# Editing a minibinder against a family 1 glycosylhydrolase

The target was a family 1 glycosylhydrolase from Bacilli.

Target sequence: VTLHHFDTPKRLFDQGDFLNRETIEAFVSYAIFCFHEFKEVKVWSTFNEIYPVATNQYLLGVFPPGIKYDFTKIVACLHNMMVAHARVVNYFKENELPGEIGVVHSLETKYAATDAPEDKHAAFLDDALSIRFLLDATYLGYYSTETLTALDEICEANQASYHFPEEDFVELKKASTRNDYLGINHYQCHFVN

Starting minibinder: MILLSRKGNTLRVIVFEDGEELAEADLNIDEDDERVITSPNRSDITVVISATPEDDGLFLLEIEIVEDSGSRSEFRIVLPKQN

The predicted pose of the binder on its target:
Amino acid sequence: VTLHHFDTPKRLFDQGDFLNRETIEAFVSYAIFCFHEFKEVKVWSTFNEIYPVATNQYLLGVFPPGIKYDFTKIVACLHNMMVAHARVVNYFKENELPGEIGVVHSLETKYAATDAPEDKHAAFLDDALSIRFLLDATYLGYYSTETLTALDEICEANQASYHFPEEDFVELKKASTRNDYLGINHYQCHFVN
Amino acid sequence: MILLSRKGNTLRVIVFEDGEELAEADLNIDEDDERVITSPNRSDITVVISATPEDDGLFLLEIEIVEDSGSRSEFRIVLPKQN
Repeated sequence: VTLHHFDTPKRLFDQGDFLNRETIEAFVSYAIFCFHEFKEVKVWSTFNEIYPVATNQYLLGVFPPGIKYDFTKIVACLHNMMVAHARVVNYFKENELPGEIGVVHSLETKYAATDAPEDKHAAFLDDALSIRFLLDATYLGYYSTETLTALDEICEANQASYHFPEEDFVELKKASTRNDYLGINHYQCHFVN
Repeated sequence: MILLSRKGNTLRVIVFEDGEELAEADLNIDEDDERVITSPNRSDITVVISATPEDDGLFLLEIEIVEDSGSRSEFRIVLPKQN
């Protein structure tokens, strides 16, 4: 059972998407309710495809609130969703709840358009935001130097910034070794020989 | 969909297509490791799953789905070794 999906009722989280730190608390409370209400469920997923939610809200602007190219909000949203995931995994494991818990990410390999150094660098930055950032949070519980260097460059180029409270990394670090699985959604590509 | 679960240096990989399991393998992420699997559910499909260690505590996971017709699909991702 997935706790958060694209079509999750908007009203459950209308008072604040994951830009708002109070939404983390609401998500944790909702997860706890579900764990105790639906005891027959054996496999849980906290989120389905965190990156598409954040980018559709704040990069492409196709989901409410329809904001475009706001990297400050994109980075904050991604981080807060991972903190929410971590808090829920930690509750699940520390209370020894039966079953398995993990997360599903949309992860697609990023390829440079050409071999030119500029195109290789653009692919590196895209990969860092869309893949490495989430994998670091999921599996390491902290952001690697490579990830932070890329985030700094993206933010400088877009007049954006980020701030991660130190207490968040306590939760992330604990959860990083407690995920039972990682699901990866991808679109199959066929290469003509 | 790809499902990854891990214990120690062993990565369990399950590959799904339309809700049906195409292949399943265990790989050692600390060395070059590759499994070539004729799909139990699609005898015309071979799945190649490999792990290649990389620097800085990373490894490359590659999954190739090859049909007898010559069609190929490929997925590649670099993952941290810590879980």

All structures and changes in binding described here were computed predictions, and none was measured.

## Trial 1: Ile2→Phe/Glu67→Gln

The binder edits Ile2→Phe/Glu67→Gln were predicted to leave the complex about as stable as before, so the starting design remained the running best. Ile2, in the binder's first strand, made a main-chain hydrogen bond with target Ile184 and rested against target His186. Phenylalanine kept both and added packing against Ile184, while binder Glu74 came away from target Phe191. Binder position 67 had no lasting contact with the target as either glutamate or glutamine.

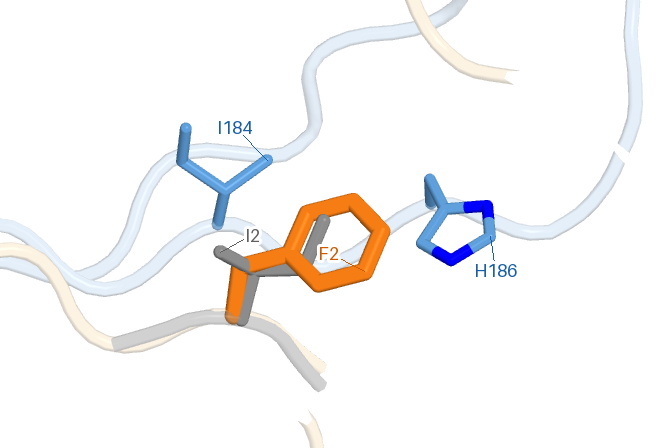
Ile2→Phe, with the old side chain in gray, the new one in orange, and target Ile184 and His186 in blue. These views use one predicted model apiece and draw its polar contacts as dashes; the description keeps to bonds found in a majority of the models.

## Trial 2: Leu4→Ser/Arg72→Tyr

Leu4→Ser/Arg72→Tyr was predicted to destabilize the complex and was dropped. Binder Leu4 had paired its backbone with target Leu182 and laid its side chain against Leu182 and Ile184 on that target strand. The small, polar serine instead hydrogen-bonded to the backbone of target Asn179. In the binder's seventh strand, Tyr72 lost the arginine's main-chain bond to target Phe191 and only grazed it and Cys189.

The binder also shifted on the target. Its Ile2 and Ser5 lost their contacts, while its Arg12 engaged target Glu100, Tyr181 and Leu182. Losing a hydrophobic anchor at position 4 plausibly let the first strand slip, although neither edit was tried alone.

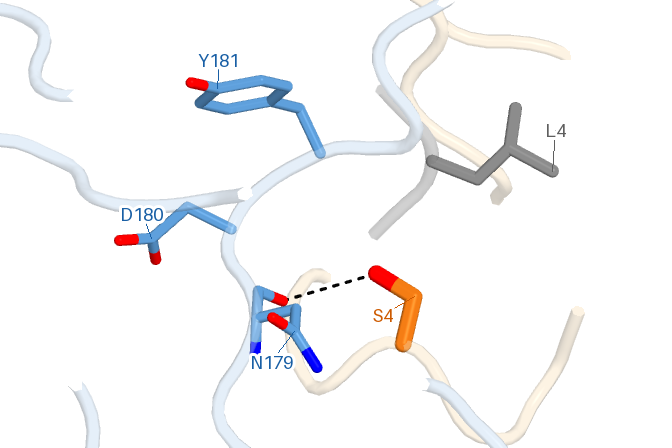
Leu4→Ser near target Asn179, Asp180 and Tyr181, with the old binder laid onto the new pose.

## Trial 3: Arg76→Glu/Ile77→Val

With Arg76→Glu/Ile77→Val, predicted stability hardly moved, and the running best stayed. In the binder's seventh strand, Glu76 kept the backbone hydrogen bond to target Thr109, settled against that residue and gained a hydrogen bond to target Tyr111. Binder Ile77 had nestled among target Leu107, Ile131 and Leu135, which the shorter valine scarcely reached. Nearby, binder Phe75 picked up target Leu107 and binder Leu79 picked up target Tyr139, while binder Glu74 left target Phe191. The gains and losses may have cancelled, or each may have mattered little.

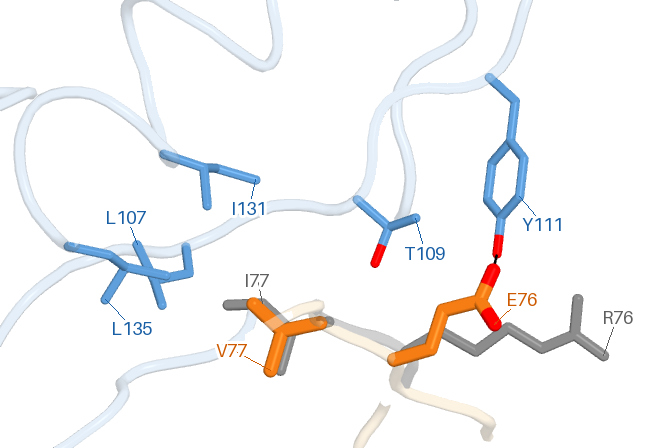
Arg76→Glu/Ile77→Val with target Leu107, Thr109, Tyr111, Ile131 and Leu135.

## Trial 4: Ile77→Val

Ile77→Val alone was predicted neither to stabilize nor to destabilize the complex, and it was not kept. Valine again drew back from target Leu107, Ile131 and Leu135, and binder Phe75 again met Leu107, perhaps making up for the missing methyl group. Binder Glu74 traded its contact with target Phe191 for a backbone hydrogen bond to target His186, which binder Ile2 no longer leaned on. Set beside trial 3, this suggested that the extra contacts of Glu76 had added little.

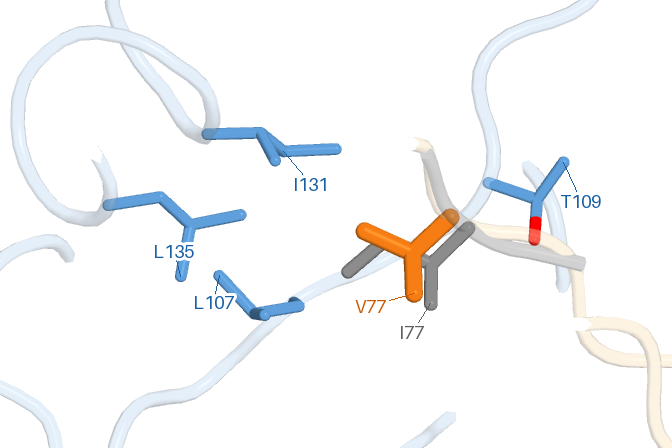
Ile77→Val among target Leu107, Thr109, Ile131 and Leu135.

## Trial 5: Arg72→His/Arg76→Ile

Arg72→His/Arg76→Ile made no appreciable difference to predicted stability, leaving the starting design as the running best. Binder His72 gave up the main-chain bond to target Phe191 and only brushed target Cys189, His190 and Phe191. Binder Glu74 lost Phe191 too. Binder Ile76 kept the bond to target Thr109, which came from the backbone and did not require arginine. Because the pairing at position 72 seemed dispensable here, Leu4→Ser became the likelier culprit in trial 2.

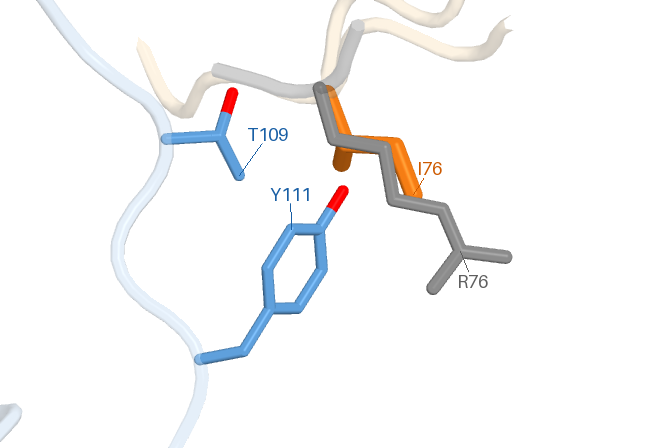
Arg76→Ile beside target Thr109 and Tyr111.

## Trial 6: Leu58→Arg

Leu58→Arg was predicted to stabilize the complex and became part of the running best. Leucine, in the binder's sixth strand, had made only glancing contact with target Arg132. The longer, positively charged arginine formed a salt bridge with Asp136 on a target helix and a hydrogen bond with Ser144 in a target loop. These polar contacts apparently outweighed the like charge of nearby Arg132, along with the loss of packing between binder Ile2 and target His186 and between binder Glu74 and target Phe191.

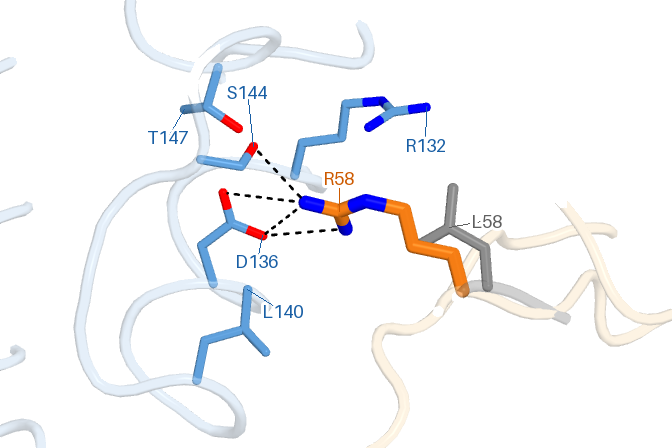
Leu58→Arg with target Arg132, Asp136, Leu140, Ser144 and Thr147.

## Trial 7: Ile2→Leu

Made on the design carrying Arg58, Ile2→Leu was predicted to be roughly neutral and was not retained. Leucine preserved the main-chain bond with target Ile184 and added nonpolar contact with it. Elsewhere, binder Arg76 lost its bond to target Thr109, and binder Ile77 moved off target Leu107. As with phenylalanine in trial 1, closer packing against Ile184 brought no net predicted benefit.

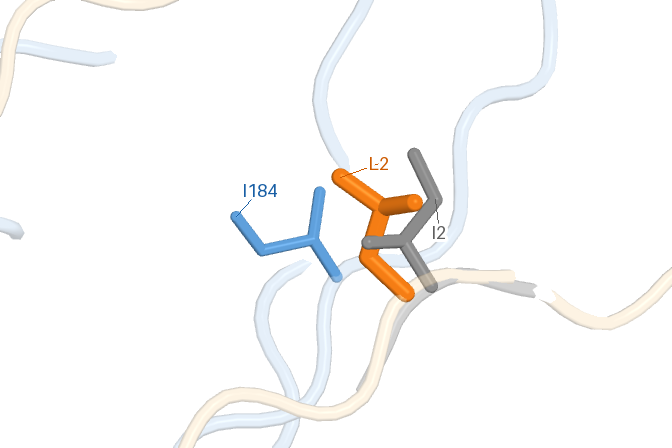
Ile2→Leu next to target Ile184.

## Trial 8: Ile14→Thr

After Ile14→Thr, the modelled complex was about as stable as with the running best, which stayed in place. Position 14 lay in the binder's second strand, and neither residue there had a persistent contact with the target. Threonine is β-branched like isoleucine and generally suits strands, which may be why the added polarity was tolerated.

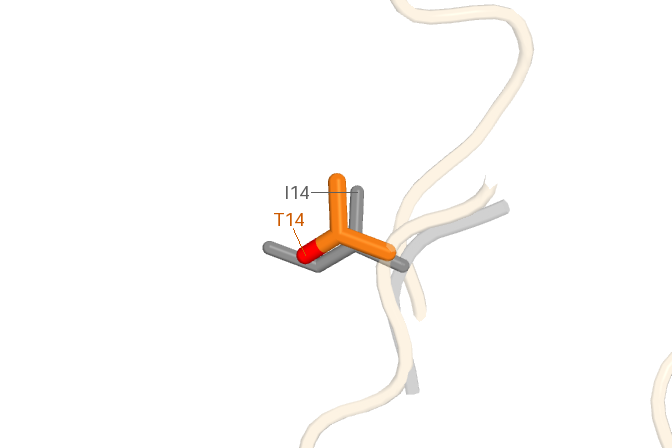
Ile14→Thr, with no target residue close enough to be drawn.

## Trial 9: Glu74→Leu

Glu74→Leu left predicted stability essentially unchanged and was set aside. In the binder's seventh strand, the glutamate had only skimmed target Thr109, Tyr111, His186 and Cys189, all in loops. Leucine found no steady partner, although binder Ile2 regained its contact with target His186. A hydrophobic side chain usually helps when it can be buried, and this one apparently had nowhere to settle on the target.

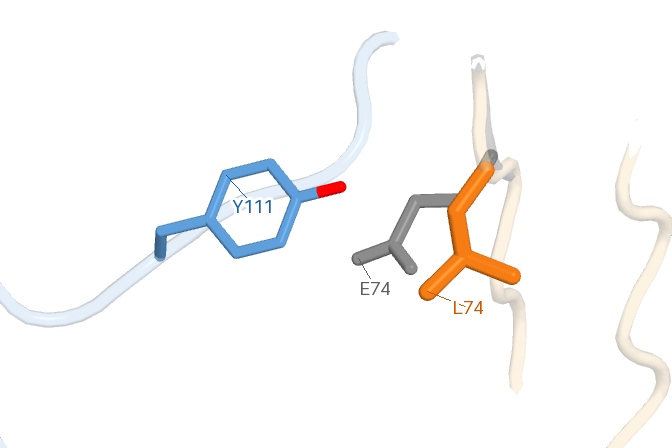
Glu74→Leu near target Tyr111.

## Trial 10: Arg76→Gln

For Arg76→Gln, the prediction was no real change in stability, so arginine stayed. In the running best, binder Arg76 lay against target Tyr111 and bonded through its backbone to target Thr109. Glutamine kept the bond but lost the contact with the ring. Together with the glutamate and isoleucine variants, this suggested that the arginine side chain contributed little that others could not.

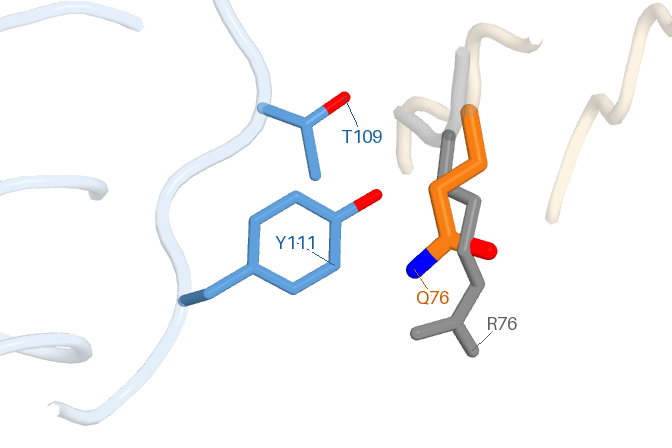
Arg76→Gln beside target Thr109 and Tyr111.

## Trial 11: Met1→Asp/Glu74→Val

The pair Met1→Asp/Glu74→Val was predicted to destabilize the complex and was discarded. Binder Met1 had rested against Val104 on a target strand, whereas the short, charged aspartate made only faint contact with target Ile184 and Asn185. Binder Val74 stayed on the fringe, near target Gln188 and Cys189. A new contact between binder Arg6 and target Tyr139 did not rescue the design. Since position 74 had tolerated leucine, the lost hydrophobic contact of Met1 was the more plausible cause, though no variant isolated it.

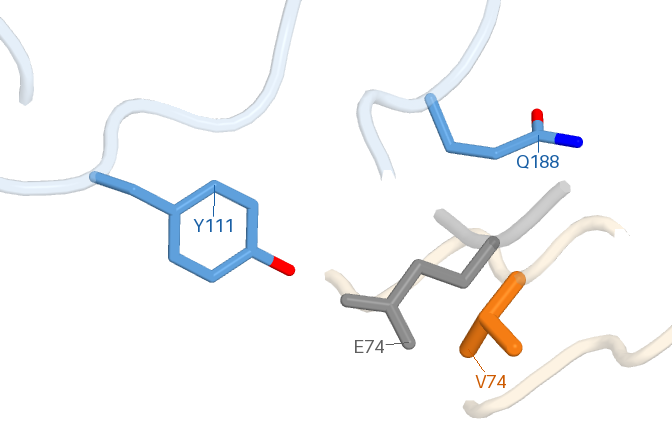
Glu74→Val near target Tyr111 and Gln188.

## Trial 12: Pro80→Ile

Pro80→Ile was predicted to destabilize the complex severely, and the running best kept its proline. From the binder's seventh strand, Pro80 had fitted against a helical patch formed by target Leu135, Tyr139 and Leu140. Isoleucine held on to Leu140 alone.

The effects spread further: binder Arg58 lost its salt bridge to target Asp136, and binder Met1 left target Val104. Binder Asp56 did move away from the like charge of target Glu146, but any relief was evidently too small. Proline's compact ring and restricted backbone probably seated this region in a way that hydrophobicity alone could not.

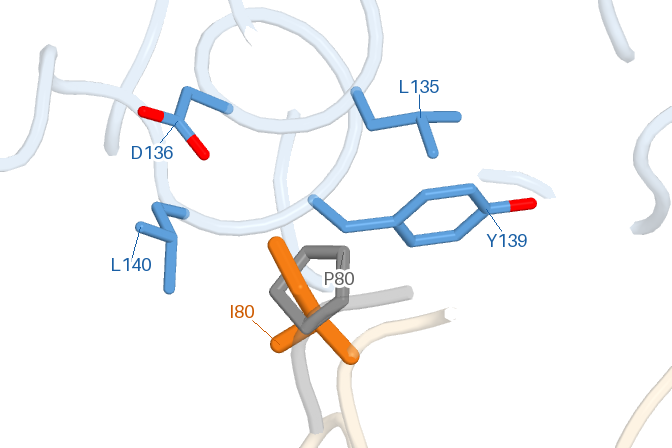
Pro80→Ile with target Leu135, Asp136, Tyr139 and Leu140.

## Trial 13: Met1→Arg/Arg76→Phe

Together, Met1→Arg/Arg76→Phe were predicted to destabilize the complex greatly, and neither was carried forward. Binder Arg1 still lay against target Val104 and added a hydrogen bond to target Asn185. Binder Phe76 pressed against target Thr109 but lost the backbone bond to it, as well as the contact with target Tyr111.

These changes did not readily explain so large a penalty, since the Thr109 bond had disappeared harmlessly in trial 7. A charge beside nonpolar Val104 or a bulky ring at position 76 might each have been costly, but the two could not be separated.

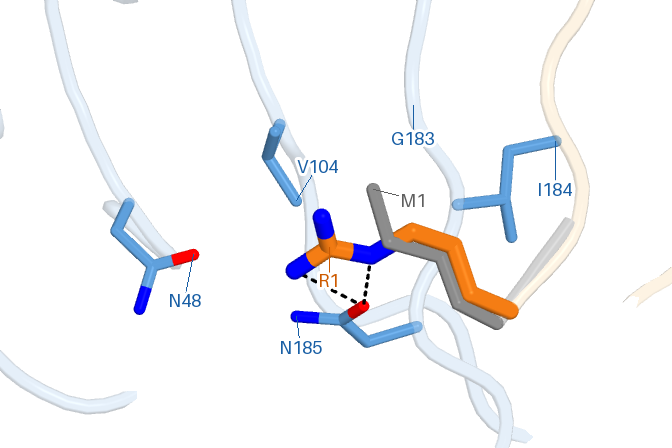
Met1→Arg with target Asn48, Val104, Gly183, Ile184 and Asn185.

## Trial 14: Ser71→Glu/Leu79→Ile

Ser71→Glu/Leu79→Ile was predicted to stabilize the complex, and both edits joined Arg58 in the running best. Both sat in the binder's seventh strand. Position 71 had no sustained contact with the target before or after. Binder Leu79 had lain against target Leu135 and Tyr139, while isoleucine kept only Tyr139, so the contacts did not account for the gain. Isoleucine's preference for strands may have helped, but neither edit could be credited individually.

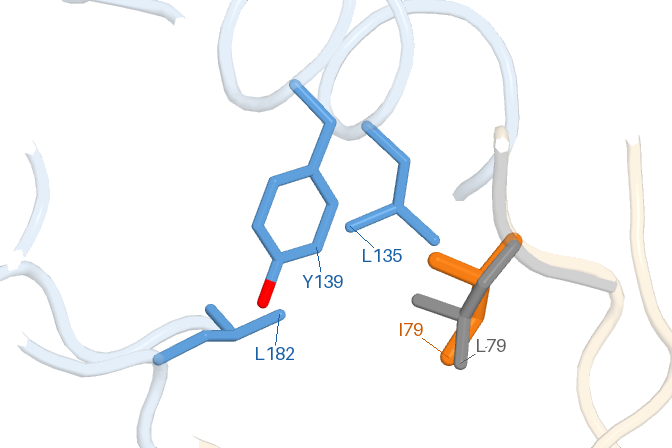
Leu79→Ile with target Leu135, Tyr139 and Leu182.

## Trial 15: Ser5→Arg/Arg6→Met

The first-strand edits Ser5→Arg/Arg6→Met were predicted to stabilize the complex, and both were kept. Binder Ser5 had scarcely reached target Asp180 and Tyr181. Arginine lay along Tyr181, hydrogen-bonded to the backbone of Asp180 and formed a salt bridge with target Glu100, using both its aliphatic stem and its charged tip. Binder Met6 maintained the contact that Arg6 had made with target Tyr139, while binder Pro80 lost its own contact with that ring. The new interactions made Arg5 the likelier source of the gain, although it was never tried without Met6.

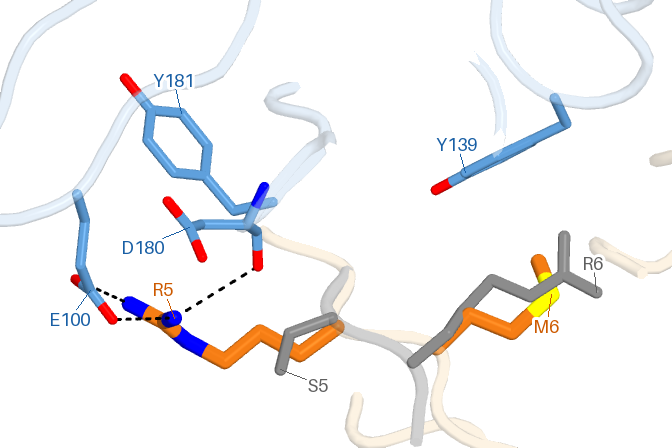
Ser5→Arg/Arg6→Met with target Glu100, Tyr139, Asp180 and Tyr181.

## The final design and what the predictions favored

The best design overall came from trial 15 and carried Ser5→Arg/Arg6→Met/Leu58→Arg/Ser71→Glu/Leu79→Ile. Its complex was predicted to be far more stable than the starting one, and its interface was modelled with confidence.

Final minibinder: MILLRMKGNTLRVIVFEDGEELAEADLNIDEDDERVITSPNRSDITVVISATPEDDGRFLLEIEIVEDSGERSEFRIVIPKQN

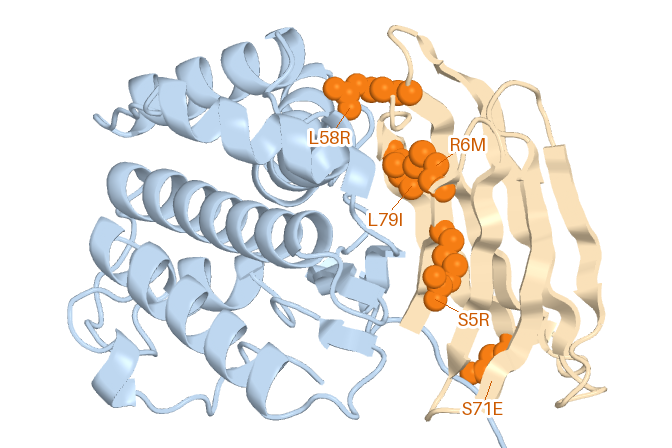
The whole final complex, with the target in pale blue, the binder in pale orange and the side chains that differ from the start as orange spheres.

The predictions favored a first strand paired with target Ile184 and Leu182 through the backbone of binder positions 2 and 4. Position 2 accepted isoleucine, leucine or phenylalanine. Hydrophobic Leu4, and Met1 against target Val104, appeared worth keeping, as did a long side chain at position 6 against target Tyr139.

In the seventh strand, they favored nonpolar residues at binder positions 75, 77, 79 and 80, covering target Leu107, Ile131, Leu135, Tyr139 and Leu140, with the clearest evidence for proline at 80. Around this hydrophobic surface, they favored arginines that reached acidic target residues: Arg58 to Asp136 and, less certainly, Arg5 to Glu100. Binder positions 72, 74 and 76 each tolerated some substitutions without gain.

The clearest edit to avoid was Pro80→Ile. The predictions also disfavored designs with serine at position 4, a charge at position 1 or phenylalanine at position 76, though each of those came with a second edit that may have shared the cost.